Design review: an antibody Fv against a hemerythrin-like protein

Target, a hemerythrin-like domain-containing protein from Rhodocyclales (possibly a single domain of it): MDSTHREFVDQAVAVGKASDTEFPALFAALVEHTRQHFEHENELMRTYDFPARAEHEHEHQRILDEMDHLAQRVANGRIGMARAYVEGVPIWFANHLATMDTDLAAYLKRQRG

Starting Fv: VH: EVQLVESGPSLVKPSQTLSLTCSVTGDSITKRYWNWIRKFPGNKLEFMGYIKEFGSTYYKPSLKSRISITRDTSKNQYFLQLNSVTAEDTATYYCARSNSRHILLWGSFDYWGQGTSVTVSS VL: DIQMTQTTSSLSASLGDGITISCRASQDIHKFLNWYQQKPDGTVKLLIYYSRFLYSGVPSRFSGSGSGTDYSLTISNLEQEDIATYFCQQYLKLPWTFGGGTKLEIK

Backbone model:
């Protein structure tokens, strides 16, 4: 897991431990960190002409859309689903999003080497 | 409302290819993951594989040498081929949608077909 | 592969009772567990996802709980329509795997 993924996982764990009063601000920060991470990966895929780029960008946008929806609910005081999401996201990254990144990493290695 | 309907032969001879069709209405097969699941005599369920929004597939490793999942997006249908069948492939076959829009539902089969019974016998 | 075990293959209970169906994973599945109902006519419905959330349209007499390797489905105030076989399924790691099912009968 690269350092960016480690930082995301650590941030998600910290948000999961937040009090109800702290949670809205910390969740919003997690959403923004995720957006920046995905923008960076999209740039890499475009720069190296990754063959599965459209599928990966679709996955990124779907995740961001879900997080934005949850952020709106959190802003209205409804944090239950967002808490479950934050609990599950680090585990999901470890098993599924990391697989997508592994495909990109393997492709970039073949392009460079 | 999302509906999935399986169709195909109810009897297949050993060593032949089992071919099934899932017809989908109420959703596009270019959205979500589209799965094949079978239920053996004795109530054991087995996930077989899926086809994703952009056409890439996953197959259970024990089936990988014999299975193919394909689609026809113009007909909103997806297909199962299982080669070299034996009596052990006798089962009820289900198509099912998994909801790829939500991380907490991404591997949850939220709509199933009614199933089609397939017997492999000479 | 993660193996899912439902040690109770069938249960009998009376209308109005509460029952609990157990499911155990061979390793920690971090609450990535679904519950399904298969009616005698063969129709299958998703009841519970992420160990505890009710899927849309599922009556509140159904509830799920658990963590780690041990999970359960509770049905309160049993009704005739609850006659079915109940399956758990993990979705942490591919291939997805199912428990062996628990058949519920109303006596």
């Amino acid at each position: 897991m690269d350092s960016t993924h480690r930082e995301f996982v650590d941030q998600a764990v910290a948000v999961g431990k937040a009090s109800d009063t702290e949670f809205p601000a910390l969740f919003a920060a997690l959403v923004e960190h995720t957006r920046q991470h995905f923008e960076h990966e999209n740039e890499l895929m475009r720069t190296y002409d990754f063959p599965a780029r459209a599928e990966h960008e679709h996955e990124h946008q779907r995740i961001l859309d879900e997080m934005d929806h949850l952020a709106q609910r959190v802003a209205n005081g409804r944090i239950g689903m967002a808490r479950a999401y934050v609990e599950g996201v680090p585990i999901w990254f470890a098993n599924h999003l990391a697989t997508m990144d592994t495909d990109l990493a393997a492709y970039l290695k073949r392009q460079r080497g | 409302e999302v509906q999935l309907v399986e169709s195909g032969p109810s009897l297949v001879k050993p060593s032949q290819t089992l071919s099934l069709t899932c017809s989908v209405t109420g959703d596009s097969i270019t959205k979500r993951y589209w799965n094949w699941i079978r239920k053996f005599p004795g109530n054991k369920l087995e996930f077989m594989g899926y086809i994703k929004e952009f056409g890439s597939t996953y197959y259970k490793p024990s089936l990988k040498s014999r299975i193919s999942i394909t689609r026809d997006t113009s007909k909103n249908q997806y297909f199962l081929q299982l080669n070299s069948v034996t009596a052990e492939d006798t089962a009820t076959y289900y198509c099912a949608r998994s909801n790829s829009r939500h991380i907490l539902l991404w591997g949850s089969f939220d709509y199933w077909g009614q199933g089609t019974s397939v017997t492999v016998s000479s | 592969d993660i193996q899912m075990t439902q040690t109770t293959s069938s249960l009998s209970a009376s209308l109005g009772d509460g029952i609990t169906i157990s499911c155990r994973a061979s390793q920690d599945i971090h609450k990535f567990l679904n519950w399904y109902q298969q009616k005698p006519d063969g129709t299958v419905k998703l009841l519970i996802y992420y160990s505890r959330f009710l899927y849309s349209g599922v009556p509140s007499r159904f509830s799920g709980s658990g963590s780690g390797t041990d999970y359960s489905l509770t049905i309160s105030n049993l009704e005739q329509e609850d006659i079915a076989t109940y399956f758990c399924q993990q979705y942490l790691k591919l291939p997805w795997t199912f428990g062996g099912g628990t058949k519920l009968e109303i006596k």

The site is a helical surface. One side, from Ala54 to Glu66, is rich in glutamates and includes Arg62. The other, from Gly80 to His96, is largely hydrophobic but includes Glu87. In the starting design, CDR-H2 meets the charged side, the light chain meets the hydrophobic side, and CDR-H3 spans both.

Binder residues carry H: or L: for the heavy or light chain, target residues have no prefix, and numbering is sequential along each chain. All structures and outcomes here are computed, not measured. Each candidate is built from, and compared with, the best design so far, called the reference.

1. The predicted effect of H:E53S/L:F32L is a large drop in target engagement. In the reference, H:Glu53 lies against His58 and forms a salt bridge with Arg62, despite sitting near the like charge of Glu59, while L:Phe32 rests on Gly88 and Ile91. The candidate cannot be placed reliably. Losing the charge, the aromatic ring or both may be responsible, and neither substitution is kept.

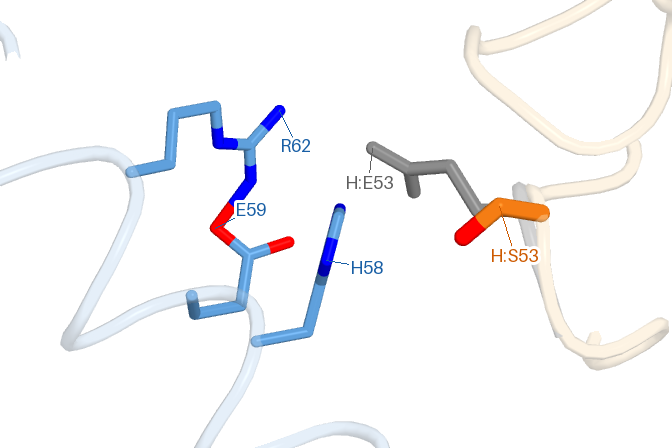
H:E53S laid onto the reference pose beside His58, Glu59 and Arg62, with the old side chain gray, the new one orange and target residues blue. These views use one predicted model apiece and draw its polar contacts as dashes; the discussion ignores those that don't recur across predictions.

2. Of the reference and the L:F32S/L:F53L candidate, the better predicted binder is the reference, by far. Both substitutions remove rings from the hydrophobic side, where L:Phe32 covers Gly88 and Ile91 and L:Phe53 covers Met81 and Ala84. No dependable pose emerges. Glycine and alanine leave shallow patches on a helix, which a broad ring plausibly fills better than a smaller side chain.

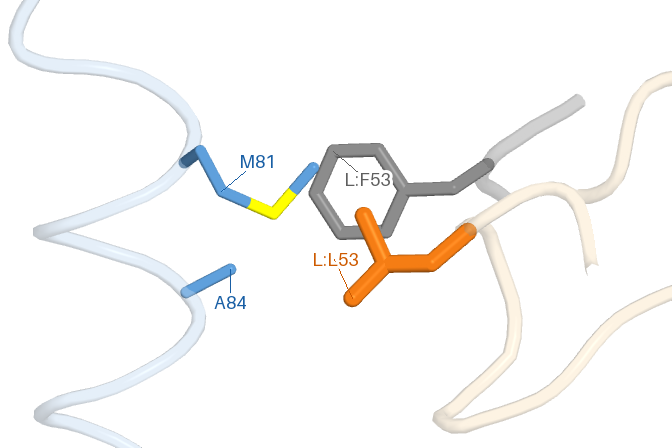
L:F53L with target Met81 and Ala84.

3. With H:E53D/L:L92F in place, the binder is predicted to fall far short of the reference. Aspartate keeps the charge that pairs with Arg62 but has less reach. L:Leu92 makes a backbone hydrogen bond to His96, which a bulkier side chain might disturb. The pose is too uncertain to confirm either explanation, and the reference stands.

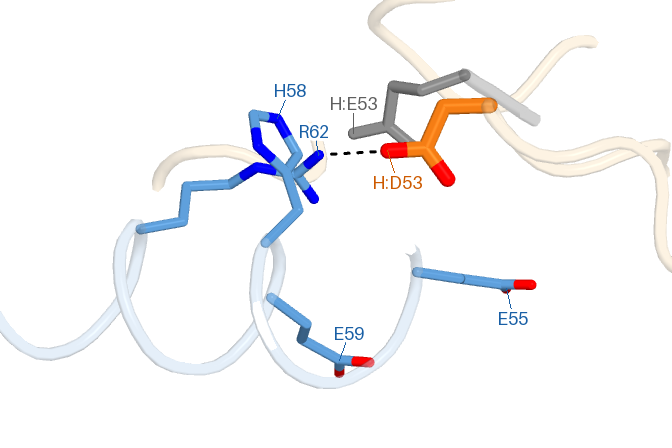
H:E53D with target Glu55, His58, Glu59 and Arg62.

4. H:I103H/L:H30V sharply reduces modelled engagement and is dropped. H:Ile103 nestles among Ile63, Tyr85 and Trp92 and makes a backbone hydrogen bond to Glu66, while L:His30 leans on Ile91. The new contacts cannot be read with confidence. A polar imidazole probably suits the isoleucine's hydrophobic surroundings poorly, though the light-chain change may also contribute.

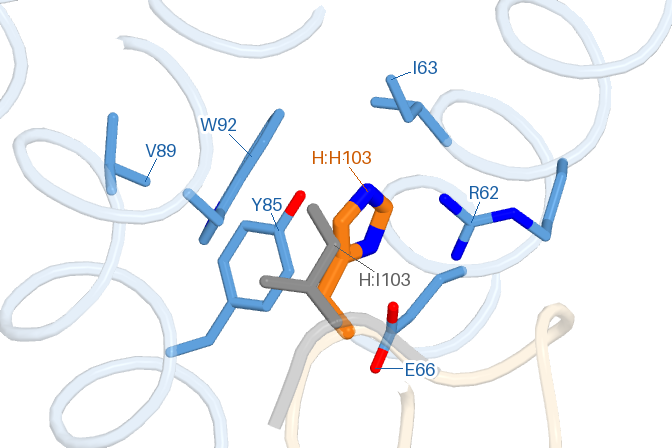
H:I103H with target Arg62, Ile63, Glu66, Tyr85, Val89 and Trp92.

5. Between the reference and H:S56R/H:H102S, the better predicted binder is the candidate. H:Ser56 offers Glu55 a hydrogen bond, whereas arginine lies along it and forms a salt bridge. H:Ser102 preserves the histidine's hydrogen bond to Glu66 without its packing, and H:Ile103 loses contact with Ile63. The new charge pair is a likely source of the gain, but it is not tested alone. Both substitutions enter the reference.

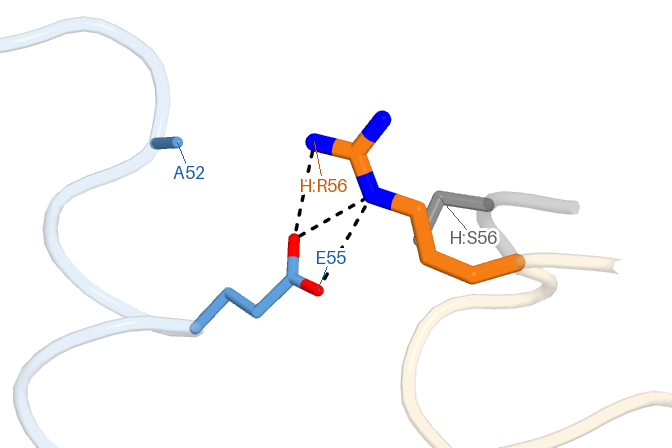
H:S56R with target Ala52 and Glu55.

6. With H:R101W/L:Y50S in place, the binder is expected to underperform the reference by a wide margin. H:Arg101 only grazes Arg62 and Glu66, while L:Tyr50 sits on Ala84 and hydrogen-bonds to Glu87. The candidate has no reliable pose and is set aside. Serine is probably too short to do the tyrosine's work, and tryptophan may crowd CDR-H3.

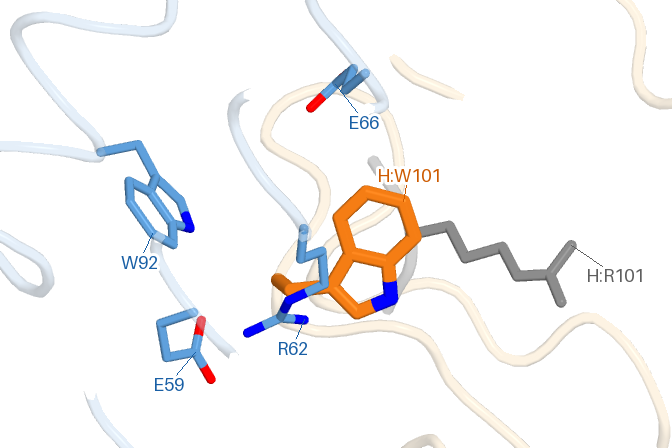
H:R101W laid onto the reference pose, with target Glu59, Arg62, Glu66 and Trp92.

7. The computed effect of H:F54L/H:S102G is reduced engagement. H:Phe54 touches Ala54, Glu55 and His58, and leucine gives up His58. Glycine lacks the serine hydroxyl, and the hydrogen bond to Glu66 disappears. The backbone hydrogen bond between H:Ser100 and Arg62 also goes, perhaps because glycine loosens the loop. Either substitution could account for the decline, and neither is retained.

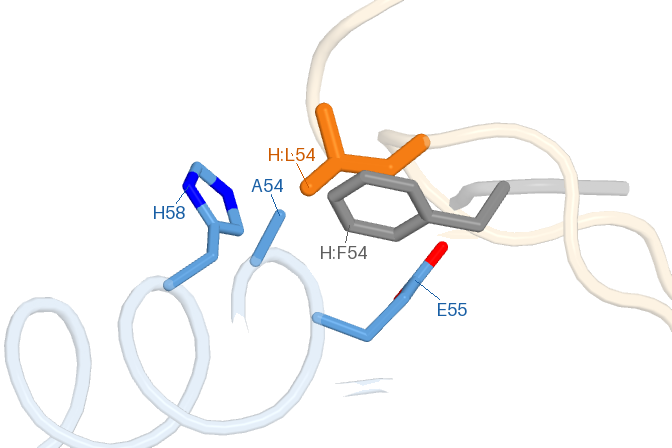
H:F54L with target Ala54, Glu55 and His58.

8. Of the reference and H:S100F/L:Y49H, the reference is predicted to bind better and stays. Phenylalanine still lies against Arg62 but lacks the backbone hydrogen bond that H:Ser100 makes to it. In the framework, L:Tyr49 brushes Met81, and histidine finds no lasting contact. The missing hydrogen bond may matter, as may the added bulk in the loop.

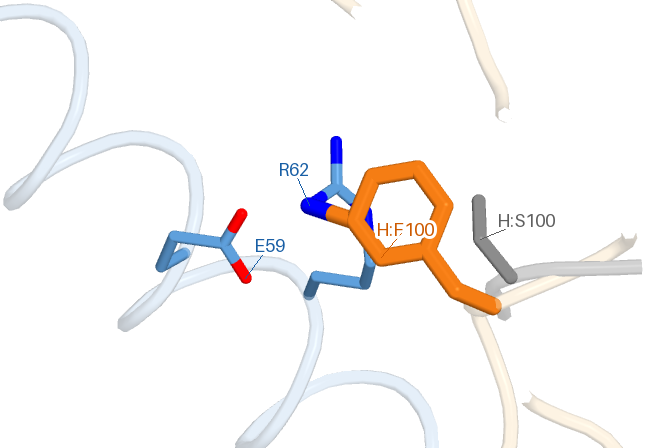
H:S100F with target Glu59 and Arg62.

9. With L:K31L/L:L92V in place, the binder is predicted to roughly match the reference. Replacing L:Lys31 removes its salt bridge and most of its contact with Glu87, but L:Arg52 now pairs with that glutamate. L:Val92 makes a backbone hydrogen bond to Asn95 where leucine merely skims Ile91, and H:Arg56 loses its packing against Glu55. Gains and losses appear to cancel, and the reference is unchanged.

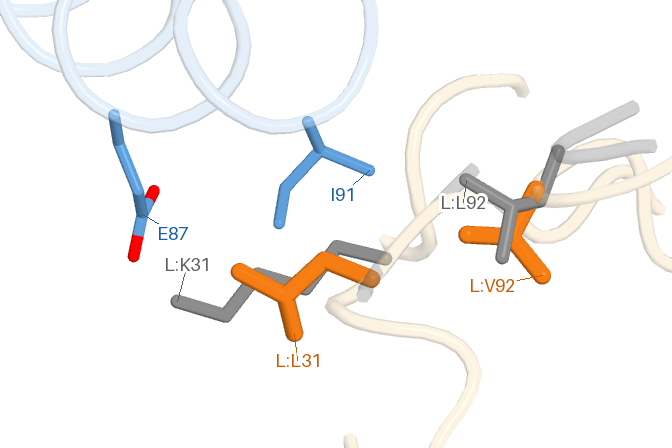
L:K31L/L:L92V with target Glu87 and Ile91.

10. L:Y49F/L:Y50L greatly lowers predicted engagement and is not adopted. L:Tyr49 has only a marginal contact with Met81, whereas L:Tyr50 covers Ala84 and hydrogen-bonds to Glu87. No trustworthy pose results. Leucine has neither the ring nor the hydroxyl, and together with candidate 6 this suggests that L:Tyr50 matters, although each case includes a second substitution.

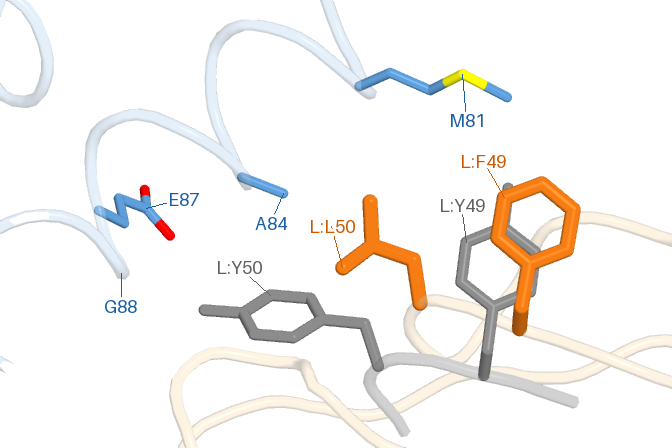
L:Y49F/L:Y50L with target Met81, Ala84, Glu87 and Gly88.

11. Between the reference and H:I103L/L:F32S, the predictions strongly favor the reference. There, H:Ile103 fits against Tyr85, Val89 and Trp92 with its backbone bonded to Glu66, and L:Phe32 meets Gly88, Ile91 and Trp92. The candidate's placement is uncertain. Because L:F32S also appears in candidate 2, the ring's loss could suffice, leaving open whether leucine can replace H:Ile103.

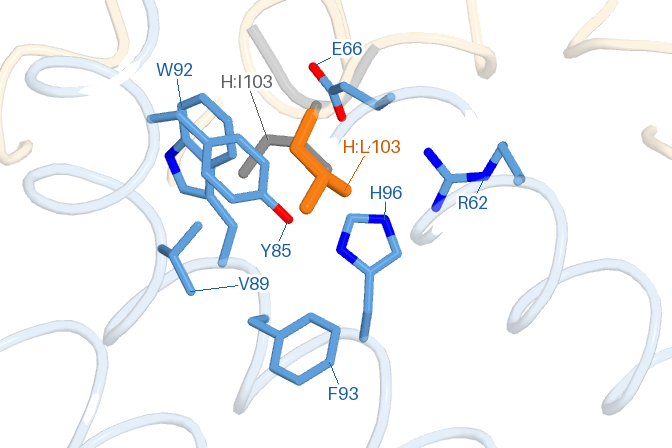
H:I103L with target Arg62, Glu66, Tyr85, Val89, Trp92, Phe93 and His96.

12. With H:Y33Q/H:S100T in place, modelled binding is about level with the reference, which is retained. Glutamine drops the faint contact of H:Tyr33 with Arg62. Threonine stays against Arg62 without the serine's backbone hydrogen bond, and H:Glu53 comes away from His58. That hydrogen bond therefore seems dispensable here, so its loss alone may not explain candidate 8.

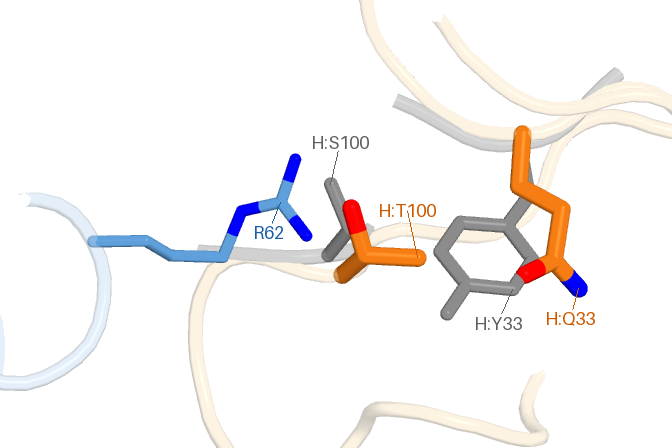
H:Y33Q/H:S100T with target Arg62.

13. The predicted effect of H:K52R/H:W106E is improved engagement. In the reference, H:Lys52 scarcely reaches Glu55. Arginine instead forms a salt bridge with Glu59, though it approaches the positive Arg62. H:Trp106 rests on Trp92 and His96, whereas glutamate pairs with Arg62 and hydrogen-bonds to Trp92. Better charge matching plausibly outweighs the lost aromatic surface, but the individual contributions are unknown. This candidate becomes the reference.

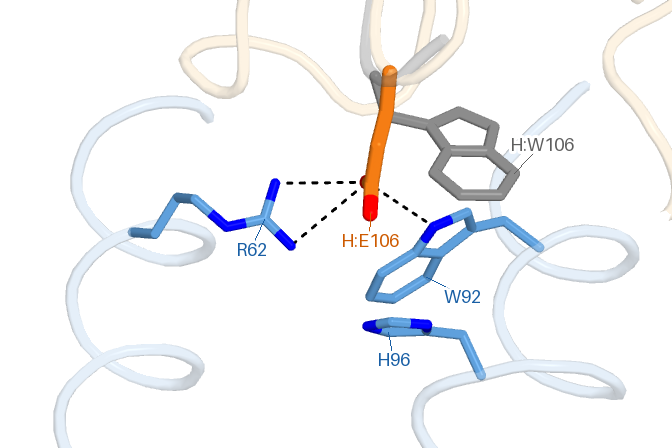
H:W106E with target Arg62, Trp92 and His96.

14. Of the reference and H:R32N/L:L92V, the better predicted binder is the candidate. Neither H:Arg32 nor the asparagine holds a steady contact with the target, and valine, like L:Leu92, only brushes Ile91 and Asn95. The contacts do not explain the gain. Both substitutions are carried forward.

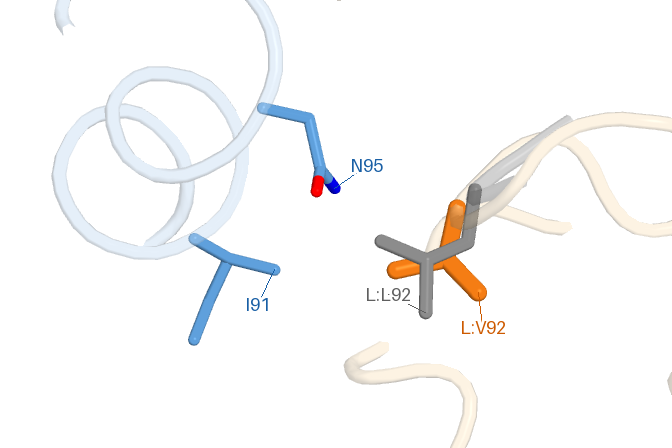
L:L92V with target Ile91 and Asn95.

15. With L:Y49W/L:V92T in place, the binder is expected to perform much like the reference. Tryptophan turns a glancing contact with Met81 into real packing, and threonine replaces the valine's light touches with a backbone hydrogen bond to Asn95. These added contacts bring no clear advantage, so the reference stays.

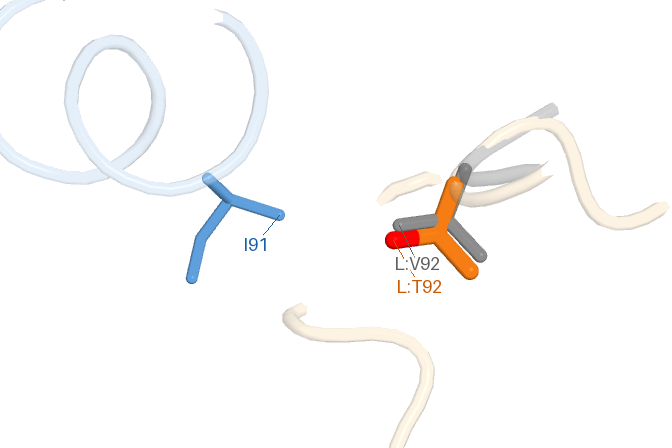
L:V92T with target Ile91.

16. L:H30F/L:F32L leaves computed engagement far below that of the reference and is discarded. L:Phe30 lies against Ile91 just as histidine does, but L:Leu32 makes no stable contact where phenylalanine covers Gly88 and Ile91. This points toward the lost ring, in line with candidates 1, 2 and 11, although none changes it alone.

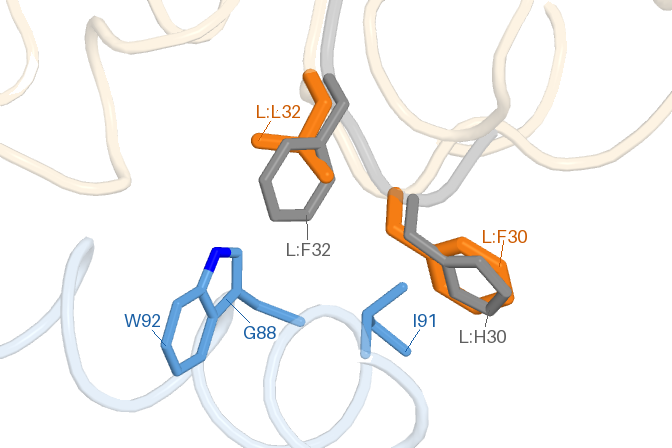
L:H30F/L:F32L with target Gly88, Ile91 and Trp92.

The best design overall is candidate 14, which carries H:R32N/H:K52R/H:S56R/H:H102S/H:W106E/L:L92V. It is predicted to bind far better than the starting Fv, and its interface is modelled with confidence.

Final Fv: VH: EVQLVESGPSLVKPSQTLSLTCSVTGDSITKNYWNWIRKFPGNKLEFMGYIREFGRTYYKPSLKSRISITRDTSKNQYFLQLNSVTAEDTATYYCARSNSRSILLEGSFDYWGQGTSVTVSS VL: DIQMTQTTSSLSASLGDGITISCRASQDIHKFLNWYQQKPDGTVKLLIYYSRFLYSGVPSRFSGSGSGTDYSLTISNLEQEDIATYFCQQYVKLPWTFGGGTKLEIK

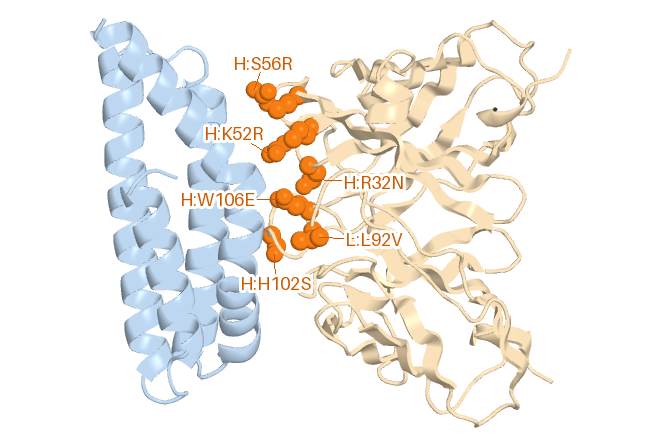
The whole final complex, with the target pale blue, the binder pale orange and the side chains that differ from the start as orange spheres.

On the charged side of this target, the predictions favor complementary charges: H:Arg56 for Glu55, H:Arg52 for Glu59 and H:Glu106 for Arg62. A small hydrogen-bonding side chain, H:Ser102, serves Glu66, while H:Glu53 and H:Phe54 lie against His58. On the hydrophobic side, they favor H:Ile103 against Tyr85, Val89 and Trp92, along with the light chain's aromatic rings: L:Phe32 over Gly88 and Ile91, L:Tyr50 at Ala84 and Glu87 and, on thinner evidence, L:Phe53 over Met81 and Ala84.

The predictions argue most consistently against replacing L:Phe32 or L:Tyr50 with leucine or serine. They also disfavor candidates that shorten H:Glu53, make H:Ile103 polar, put a bulky ring in place of H:Ser100, or trim H:Phe54 and H:Ser102. There appears to be more latitude at L:Lys31, L:Tyr49 and H:Tyr33. Since all substitutions are made in pairs, each single-position preference remains an inference.